A phenylalanine on one strand of the target, a bacterial DUF4304 domain-containing protein, marks the binding site: its backbone pairs with a strand of a 63-residue minibinder, and its ring meets the binder's helix. All structures and binding outcomes described here are computational predictions, and none comes from an assay.

Target sequence: MTEAAITQLFERLGRLTAATRQKAGNGTAWDYTFPDGETHRYVIHGIKSHKDAEDSAFNLLIWVWNAKDYLKRWAESNGKNAQLVEDAVTANTALAVCADLANRLKHGEVTRSRSARFPRLGVVSFEAPQAALGSLTFRAFEVEMEIANPTLVEFHLPVADNTGGEMGDAFEYCGKGIEELERLRAAIQNAG

Starting binder: MKPKVEIFEYDEDKDELLFLESFYIDIDIIYPQDEKFPEFLRELLKKAREKYGKNIEIQIKFF

In silico complex, binder last:
């Protein structure tokens, strides 16, 4: 494992992280159904679609998982035991959750959970406060909205355990996990 | 700035809007996390249809 390859890995993680933080986009649409069955269609312009937000999160999770194997090879190339990487991933809550989520994305199921919680991804949602909104048109059963300031929009991807209990947000787990991967890279490279 | 609601009659034959009325609203909206927003829009449309008839378009400017 070369220093150039490790550098390229972390540059990729940086680009993928930036992609998850991008708010602007071509818009999205969904249906809202009232208790009596009446349904209104919402069409929102100016923000990233739910599917694009989801795909960016999936891609980042997979590469956080790939980074573990890169760092194991980096450790070996630096005369260190690859097991120290495995132990660090298990010991860090965010990385353990990311690993379980990525494993589930890759294989469909997790039979042994590194985090012990068997985490699952929920459904992408977003919040757009009034300050983010520009205009709205409502006619018939269609609501059409323009997001004027997408930087004020927040995307969420909830994570739940196997009992349905709330664990946190996948975007936050990825961020914290990458911070730990950066720490591990430096620790492996240094004599300290 | 309070959002401004504008109510129009939509002329289907001409694809044109006829202005009917406007007013400001004082609501705090966190969309889509605020389930009260769809209910608010539905009530606005219902009241406008009761007053002016069936072919109503509502526009809201949030600024």
């Amino acid at each position: 494992m070369t220093e150039a390859a490790i550098t390229q890995l972390f540059e990729r993680l940086g680009r993928l992280t930036a992609a998850t933080r991008q708010k602007a986009g071509n818009g999205t649409a969904w249906d809202y159904t009232f208790p009596d069955g009446e349904t209104h269609r919402y069409v929102i312009h100016g923000i990233k679609s739910h599917k694009d937000a989801e795909d960016s999160a999936f891609n980042l999770l997979i590469w956080v998982w790939n980074a573990k194997d890169y760092l194991k090879r980096w450790a070996e190339s630096n005369g260190k035991n690859a097991q120290l990487v495995e132990d660090a991933v298990t010991a860090n809550t965010a990385l353990a959750v990311c690993a379980d989520l990525a494993n589930r994305l890759k294989h469909g199921e997790v039979t042994r959970s590194r985090s012990a919680r068997f985490p699952r991804l929920g459904v992408v949602s977003f919040e757009a406060p009034q300050a983010a909104l520009g205009s709205l048109t409502f006619r018939a059963f269609e609501v059409e909205m323009e997001i004027a300031n997408p930087t004020l929009v927040e995307f969420h991807l909830p994570v739940a355990d196997n009992t349905g209990g709330e664990m946190g947000d996948a975007f936050e787990y990825c961020g914290k996990g990458i911070e730990e991967l950066e720490r591990l890279r430096a620790a492996i490279q240094n004599a300290g | 700035m309070k959002p401004k609601v504008e109510i129009f009659e939509y002329d289907e034959d001409k694809d044109e809007l006829l202005f009917l009325e406007s007013f400001y609203i004082d609501i705090d909206i966190i969309y889509p996390q605020d389930e009260k927003f769809p209910e608010f829009l539905r009530e606005l449309l219902k009241k406008a249809r009761e007053k002016y008839g069936k072919n109503i378009e509502i526009q809201i400017k949030f600024f």

That phenylalanine is target F138. In the starting design, binder I58, I60 and F62 form backbone hydrogen bonds with target F138, L136 and G134, while binder E57 makes a salt bridge to target R139. The helix covers a largely hydrophobic patch, and the preceding loop lies near target F126 to Q130. This design is the first running best.

As a variant of the running best, P32->H/L45->V is predicted to bind about equally well. Binder residue 32 leaves target W30 and F126 for E127, and the smaller V45 still reaches target F138. The running best is unchanged.

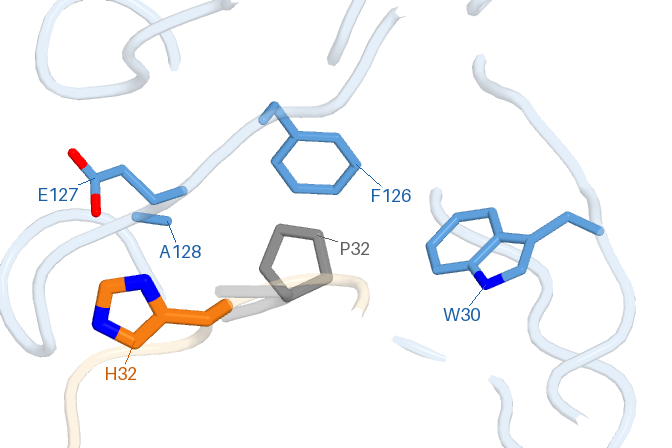
P32->H beside target W30, F126, E127 and A128, with the old side chain gray, the new one orange and target residues blue. Only one of the repeated predictions is pictured each time, with dashes for its possible hydrogen bonds; the text goes by what most predictions agree on, which may be fewer bonds.

When L41->M/E57->Y/K61->A is introduced, predicted binding declines sharply. Binder Y57 still lies against target T137 and R139, but a neutral ring cannot keep the salt bridge, a plausible cause. In the helix, M41 loses target Y42, while position 61 hardly meets the target in either form.

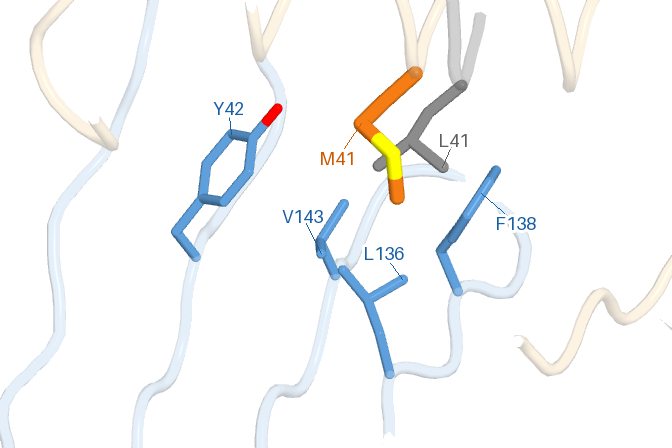
L41->M with target Y42, L136, F138 and V143.

I56->Q/E57->D greatly weakens predicted affinity. Binder position 56 is peripheral, but D57 has no stable contact, and the backbone bonds from binder I58 and I60 disappear. Aspartate keeps the charge yet may be too short to reach target R139.

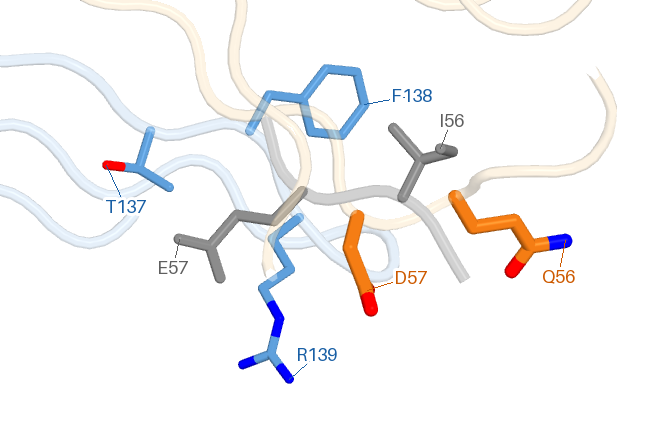
E57->D and I56->Q with target T137, F138 and R139.

Compared with the running best, L41->V/I58->L produces looser binding in the model. Binder L58 preserves the strand pairing, whereas V41 retains only target F138, giving up Y42, L136 and V143. The smaller side chain may underfill this patch, although neither mutation is tested alone.

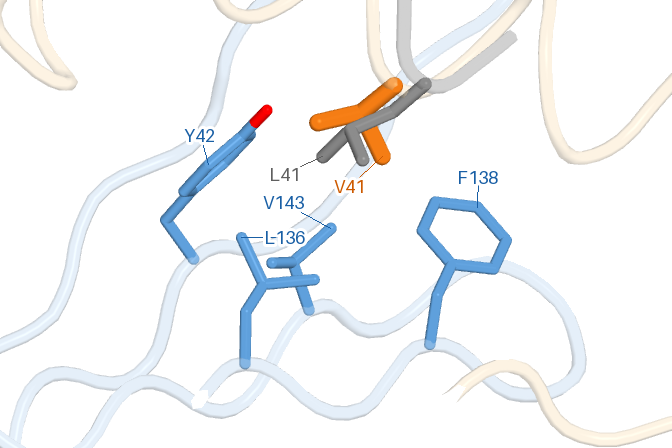
L41->V with target Y42, L136, F138 and V143.

For I30->T/Q33->F, the computed outcome is essentially flat. Binder F33 trades a hydrogen bond to the backbone of target F126 for packing on target Y42 and M145, and T30 settles against target P129. Gains and losses may cancel, and the starting design remains the running best.

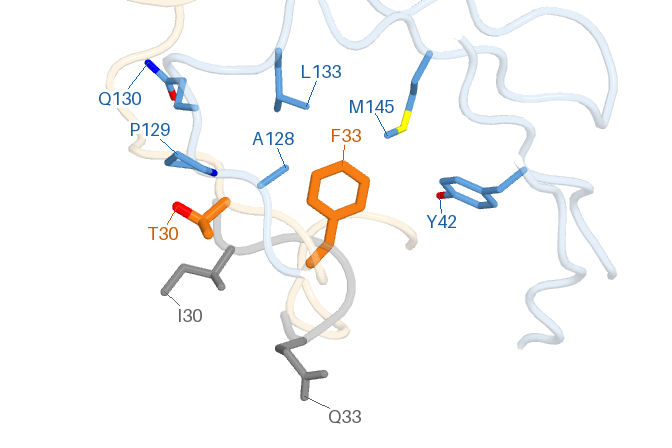
Q33->F and I30->T near target Y42, P129 and M145, with the old binder laid onto the new pose.

In the I27->V/I29->R/R42->Y variant, predicted recognition of the target improves. Binder I29 only grazed the target, but R29 packs on target E127 and P129 and forms a salt bridge with E127. Binder Y42 replaces arginine's salt bridges to target D36 and E38 with hydrogen bonds, still lying against target F34 and H40. V27 remains marginal. The new charge pair and the polar ring may both help, and all three mutations enter the running best.

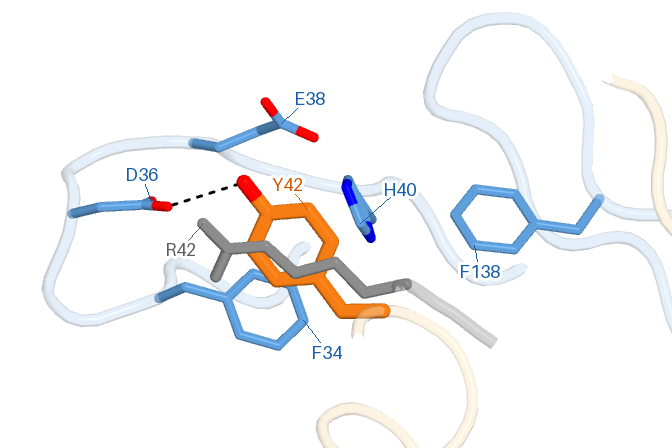
R42->Y with target F34, D36, E38 and H40.

The P3->S/D28->I/Y42->V variant is predicted to be a much weaker binder. Binder V42 keeps only target F34 and has no hydroxyl to offer the acidic residues. I28 loses a backbone pairing with target Q130, although S3 now hydrogen-bonds to that residue. The damage could come from the helix, the loop or both.

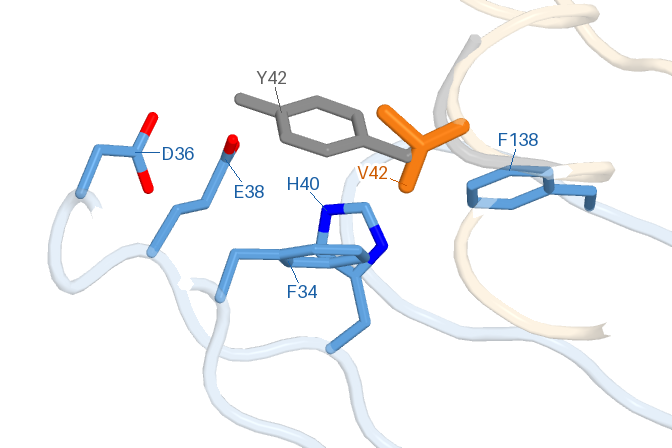
Y42->V with target F34, D36, E38 and H40.

With R29->K/I30->E, modelled binding declines. Neither new residue holds a lasting contact: binder position 29 loses its salt bridge to target E127, and position 30 loses its backbone bond to target A128 and its packing on L133 and M145. A carboxylate probably suits this nonpolar spot poorly.

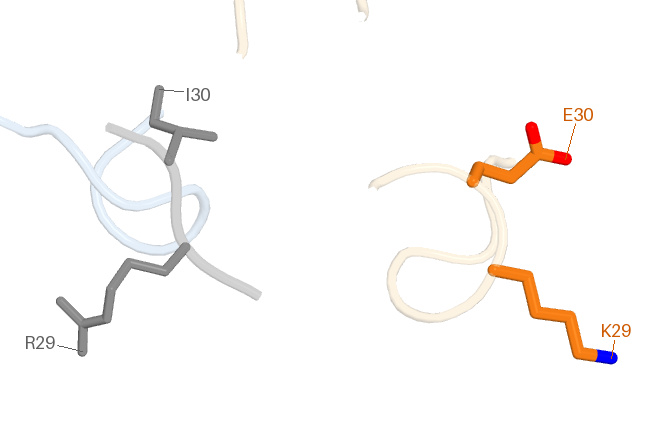
R29->K and I30->E, with the old binder laid onto the new pose and no target residue close enough to be drawn.

F37->M/L41->F/R49->F lowers predicted affinity substantially. Binder M37 shifts from target L136 toward Y32, F41 loses target Y42 and V143, and F49 finds no steady partner. Binder Q33 also lets go of target W30 and F126, suggesting that the reshaped helix face disturbs the neighbouring loop.

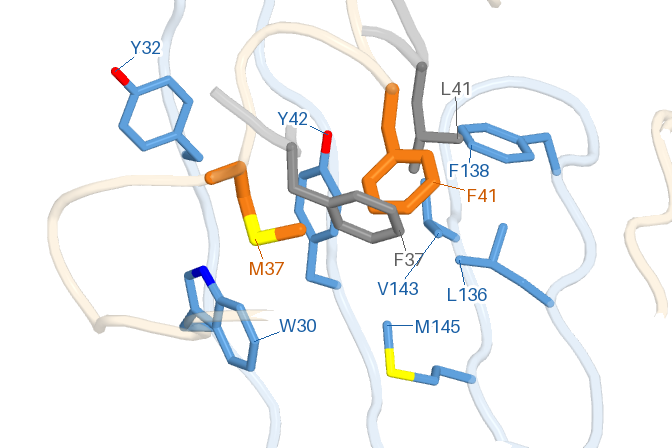
L41->F and F37->M with target Y32, Y42, L136, F138 and V143.

Y10->W/E35->R/F37->L gives roughly equivalent binding in the model. Binder W10 rests on target R139 as tyrosine did. R35 gains packing on target Y32 and a hydrogen bond to the T33 backbone, perhaps offsetting the retreat of L37 from target Y42 and L136. These mutations are not kept.

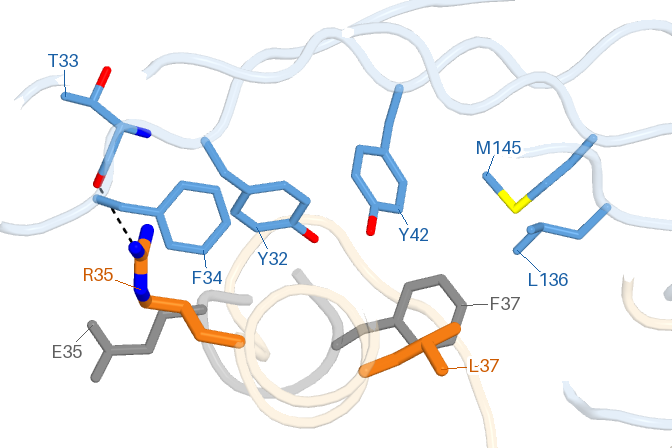
F37->L and E35->R with target Y32, T33, Y42 and L136.

Computed against the running best, M1->Q/I30->R is negative for binding. Binder R30 takes over the salt bridge to target E127 from R29, while abandoning target A128, L133 and M145. Q1 loses a backbone hydrogen bond to target Q130. The added charge appears to relocate an existing interaction at the cost of hydrophobic packing.

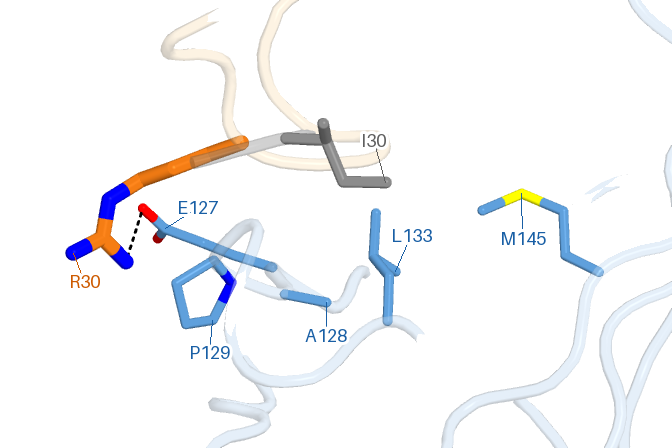
I30->R with target E127, A128, P129, L133 and M145.

In the Y31->K/P38->R variant, recognition is predicted to be better than in the running best. Binder K31 turns a hydrogen bond with target E127 into a salt bridge. R38 preserves proline's packing on target Y32, F34 and Y42 and adds a hydrogen bond to Y32, as suits a long side chain with a polar tip. Some packing is lost elsewhere and the credit cannot be divided, but both mutations are carried forward.

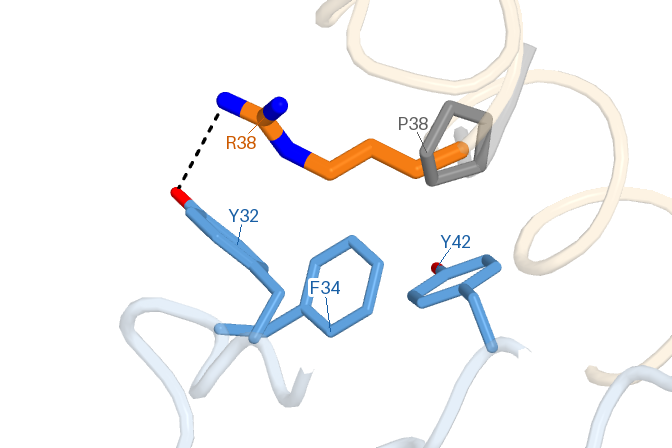
P38->R with target Y32, F34 and Y42.

V27->I/K31->R/F63->M is expected to bind about as effectively as the new running best, which stays in place. Binder R31 maintains the salt bridge to target E127, so either basic residue seems to serve. I27 only brushes target Q130, and the terminal residue moves from target G134 to L133.

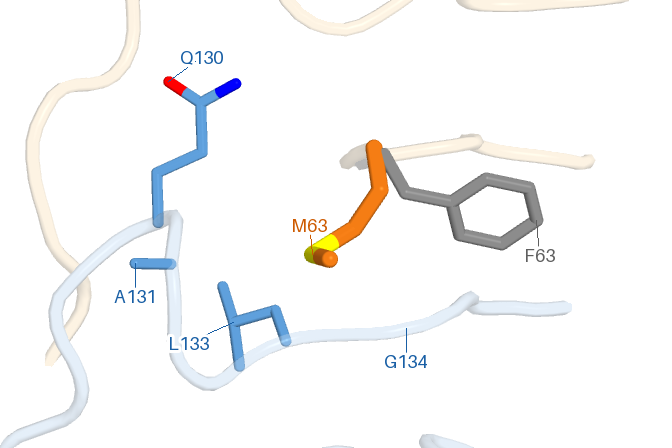
F63->M with target Q130, A131, L133 and G134.

When Y10->F/K31->G/R38->Y is introduced, predicted binding falls. Binder F10 stays on target R139, and Y38 keeps the aromatic contacts while moving its hydrogen bond from target Y32 to W30. G31 gives up target E127, and binder R29 loses a salt bridge to target E154. Glycine may loosen the loop, although its effect is not isolated.

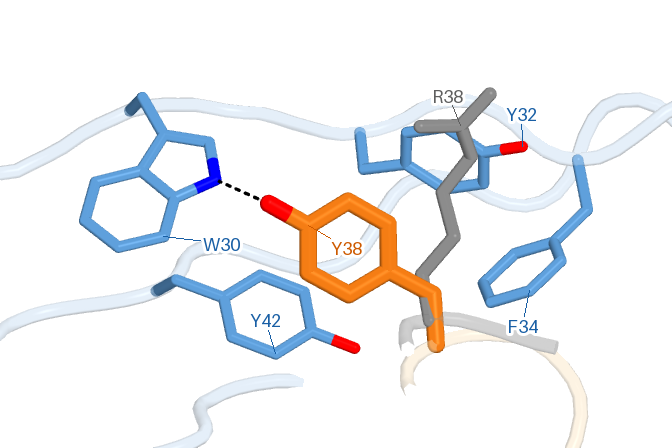
R38->Y with target W30, Y32, F34 and Y42.

K31->M/L41->I/F63->Y leaves predicted affinity about as it is, and is not adopted. Binder M31 packs on target E127 without a salt bridge, I41 keeps target L136 but loses F138 and V143, and Y63 stays on target G134. Binder F37 regains target Y42, but the contacts do not fully explain this tolerance. Fewer contacts at position 41 are evidently not always costly.

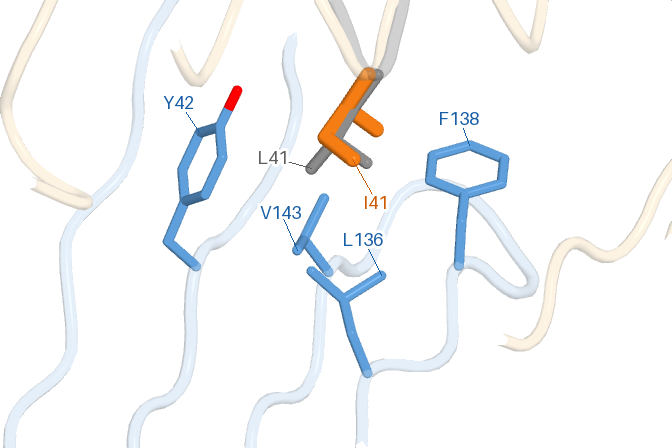
L41->I with target Y42, L136, F138 and V143.

V27->Q/R38->N/E57->W produces far looser binding in the model. Binder Q27 is marginal, and N38 retains the aromatic contacts, now hydrogen-bonding to target Y42. W57 touches target R139 but loses T137 and the salt bridge, while binder Y10 also leaves R139. As with tyrosine, a ring seems a poor substitute for the glutamate.

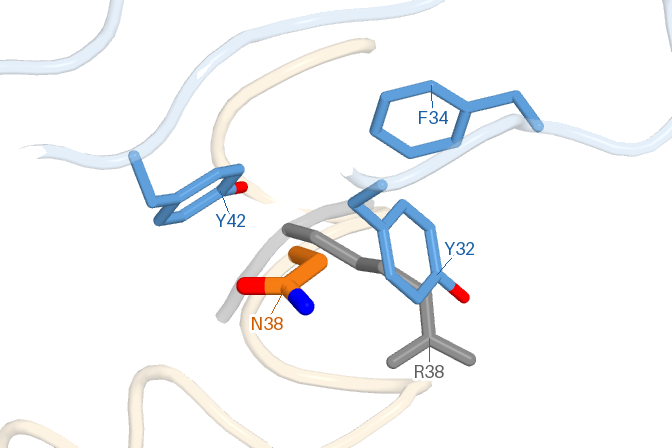
R38->N with target Y32, F34 and Y42.

For R38->P/I58->P/Q59->I, the computed outcome is strongly negative. Binder P38 restores the starting residue, dropping the hydrogen bond to target Y32. P58 has no amide hydrogen and loses the backbone pairing with target F138. Although I59 reaches target R139, binder E57 no longer packs on target T137 or R139, so a disrupted strand is the likeliest cause.

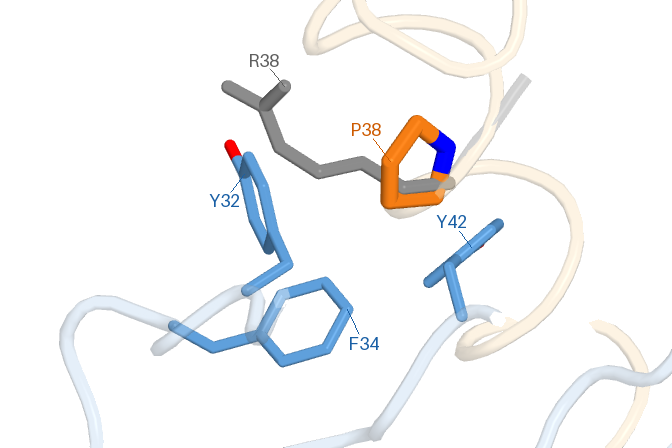
R38->P with target Y32, F34 and Y42.

In the I30->V/Y42->I variant, predicted recognition is about equal to that of the running best. Binder V30 preserves the contacts with target A128 and L133. I42 forgoes the hydrogen bonds to target D36 and E38 but packs on target F34 and F138. This reach to F138, which valine lacked, may compensate. The running best stands.

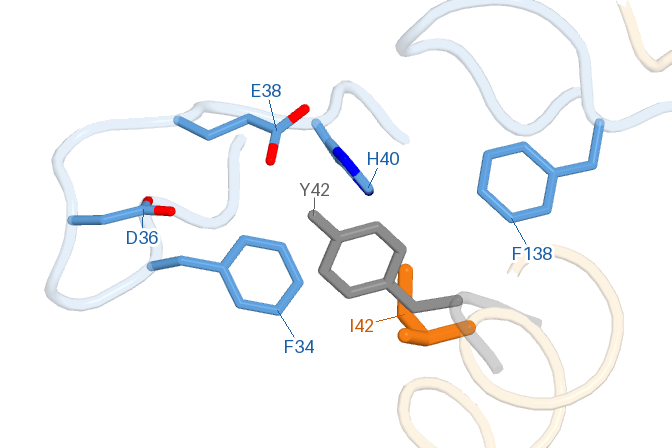
Y42->I with target F34, D36, E38, H40 and F138.

The best design overall carries I27->V/I29->R/Y31->K/P38->R/R42->Y. It is predicted to bind better than the starting design, and its interface is modelled with confidence.

Final binder: MKPKVEIFEYDEDKDELLFLESFYIDVDRIKPQDEKFREFLYELLKKAREKYGKNIEIQIKFF

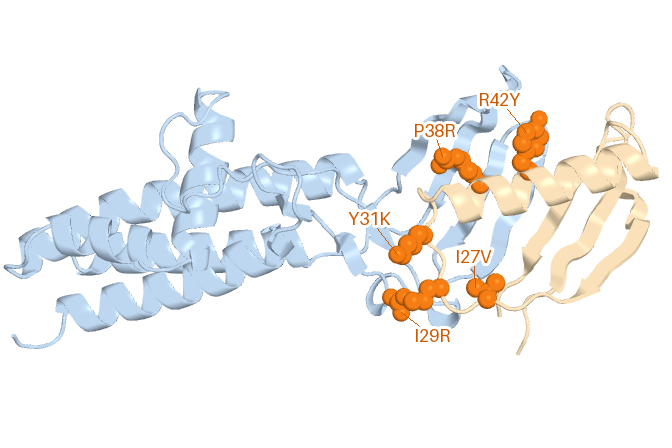
The whole final complex, with the target pale blue, the binder pale orange and side chains that differ from the start as orange spheres.

The predictions favor an intact binder strand, with positions 58, 60 and 62 paired to target F138, L136 and G134, and a glutamate at 57 facing target R139. Every candidate that replaces this glutamate, or puts proline at 58, fares far worse, though always alongside other mutations.

In the binder loop, they favor arginine at 29 and a basic residue at 31 near target E127, with methionine also tolerated at 31. Between them, position 30 is best kept uncharged and compact, as isoleucine or valine against target L133.

On the binder helix, they favor phenylalanine or leucine at 37, arginine at 38 across target Y32, F34 and Y42, leucine or isoleucine at 41, and tyrosine or isoleucine at 42 against target F34. The main features to avoid, judging from these combined mutations, are a broken strand pairing, loss of E57, a charge at 30, glycine at 31, and valine at 41 or 42.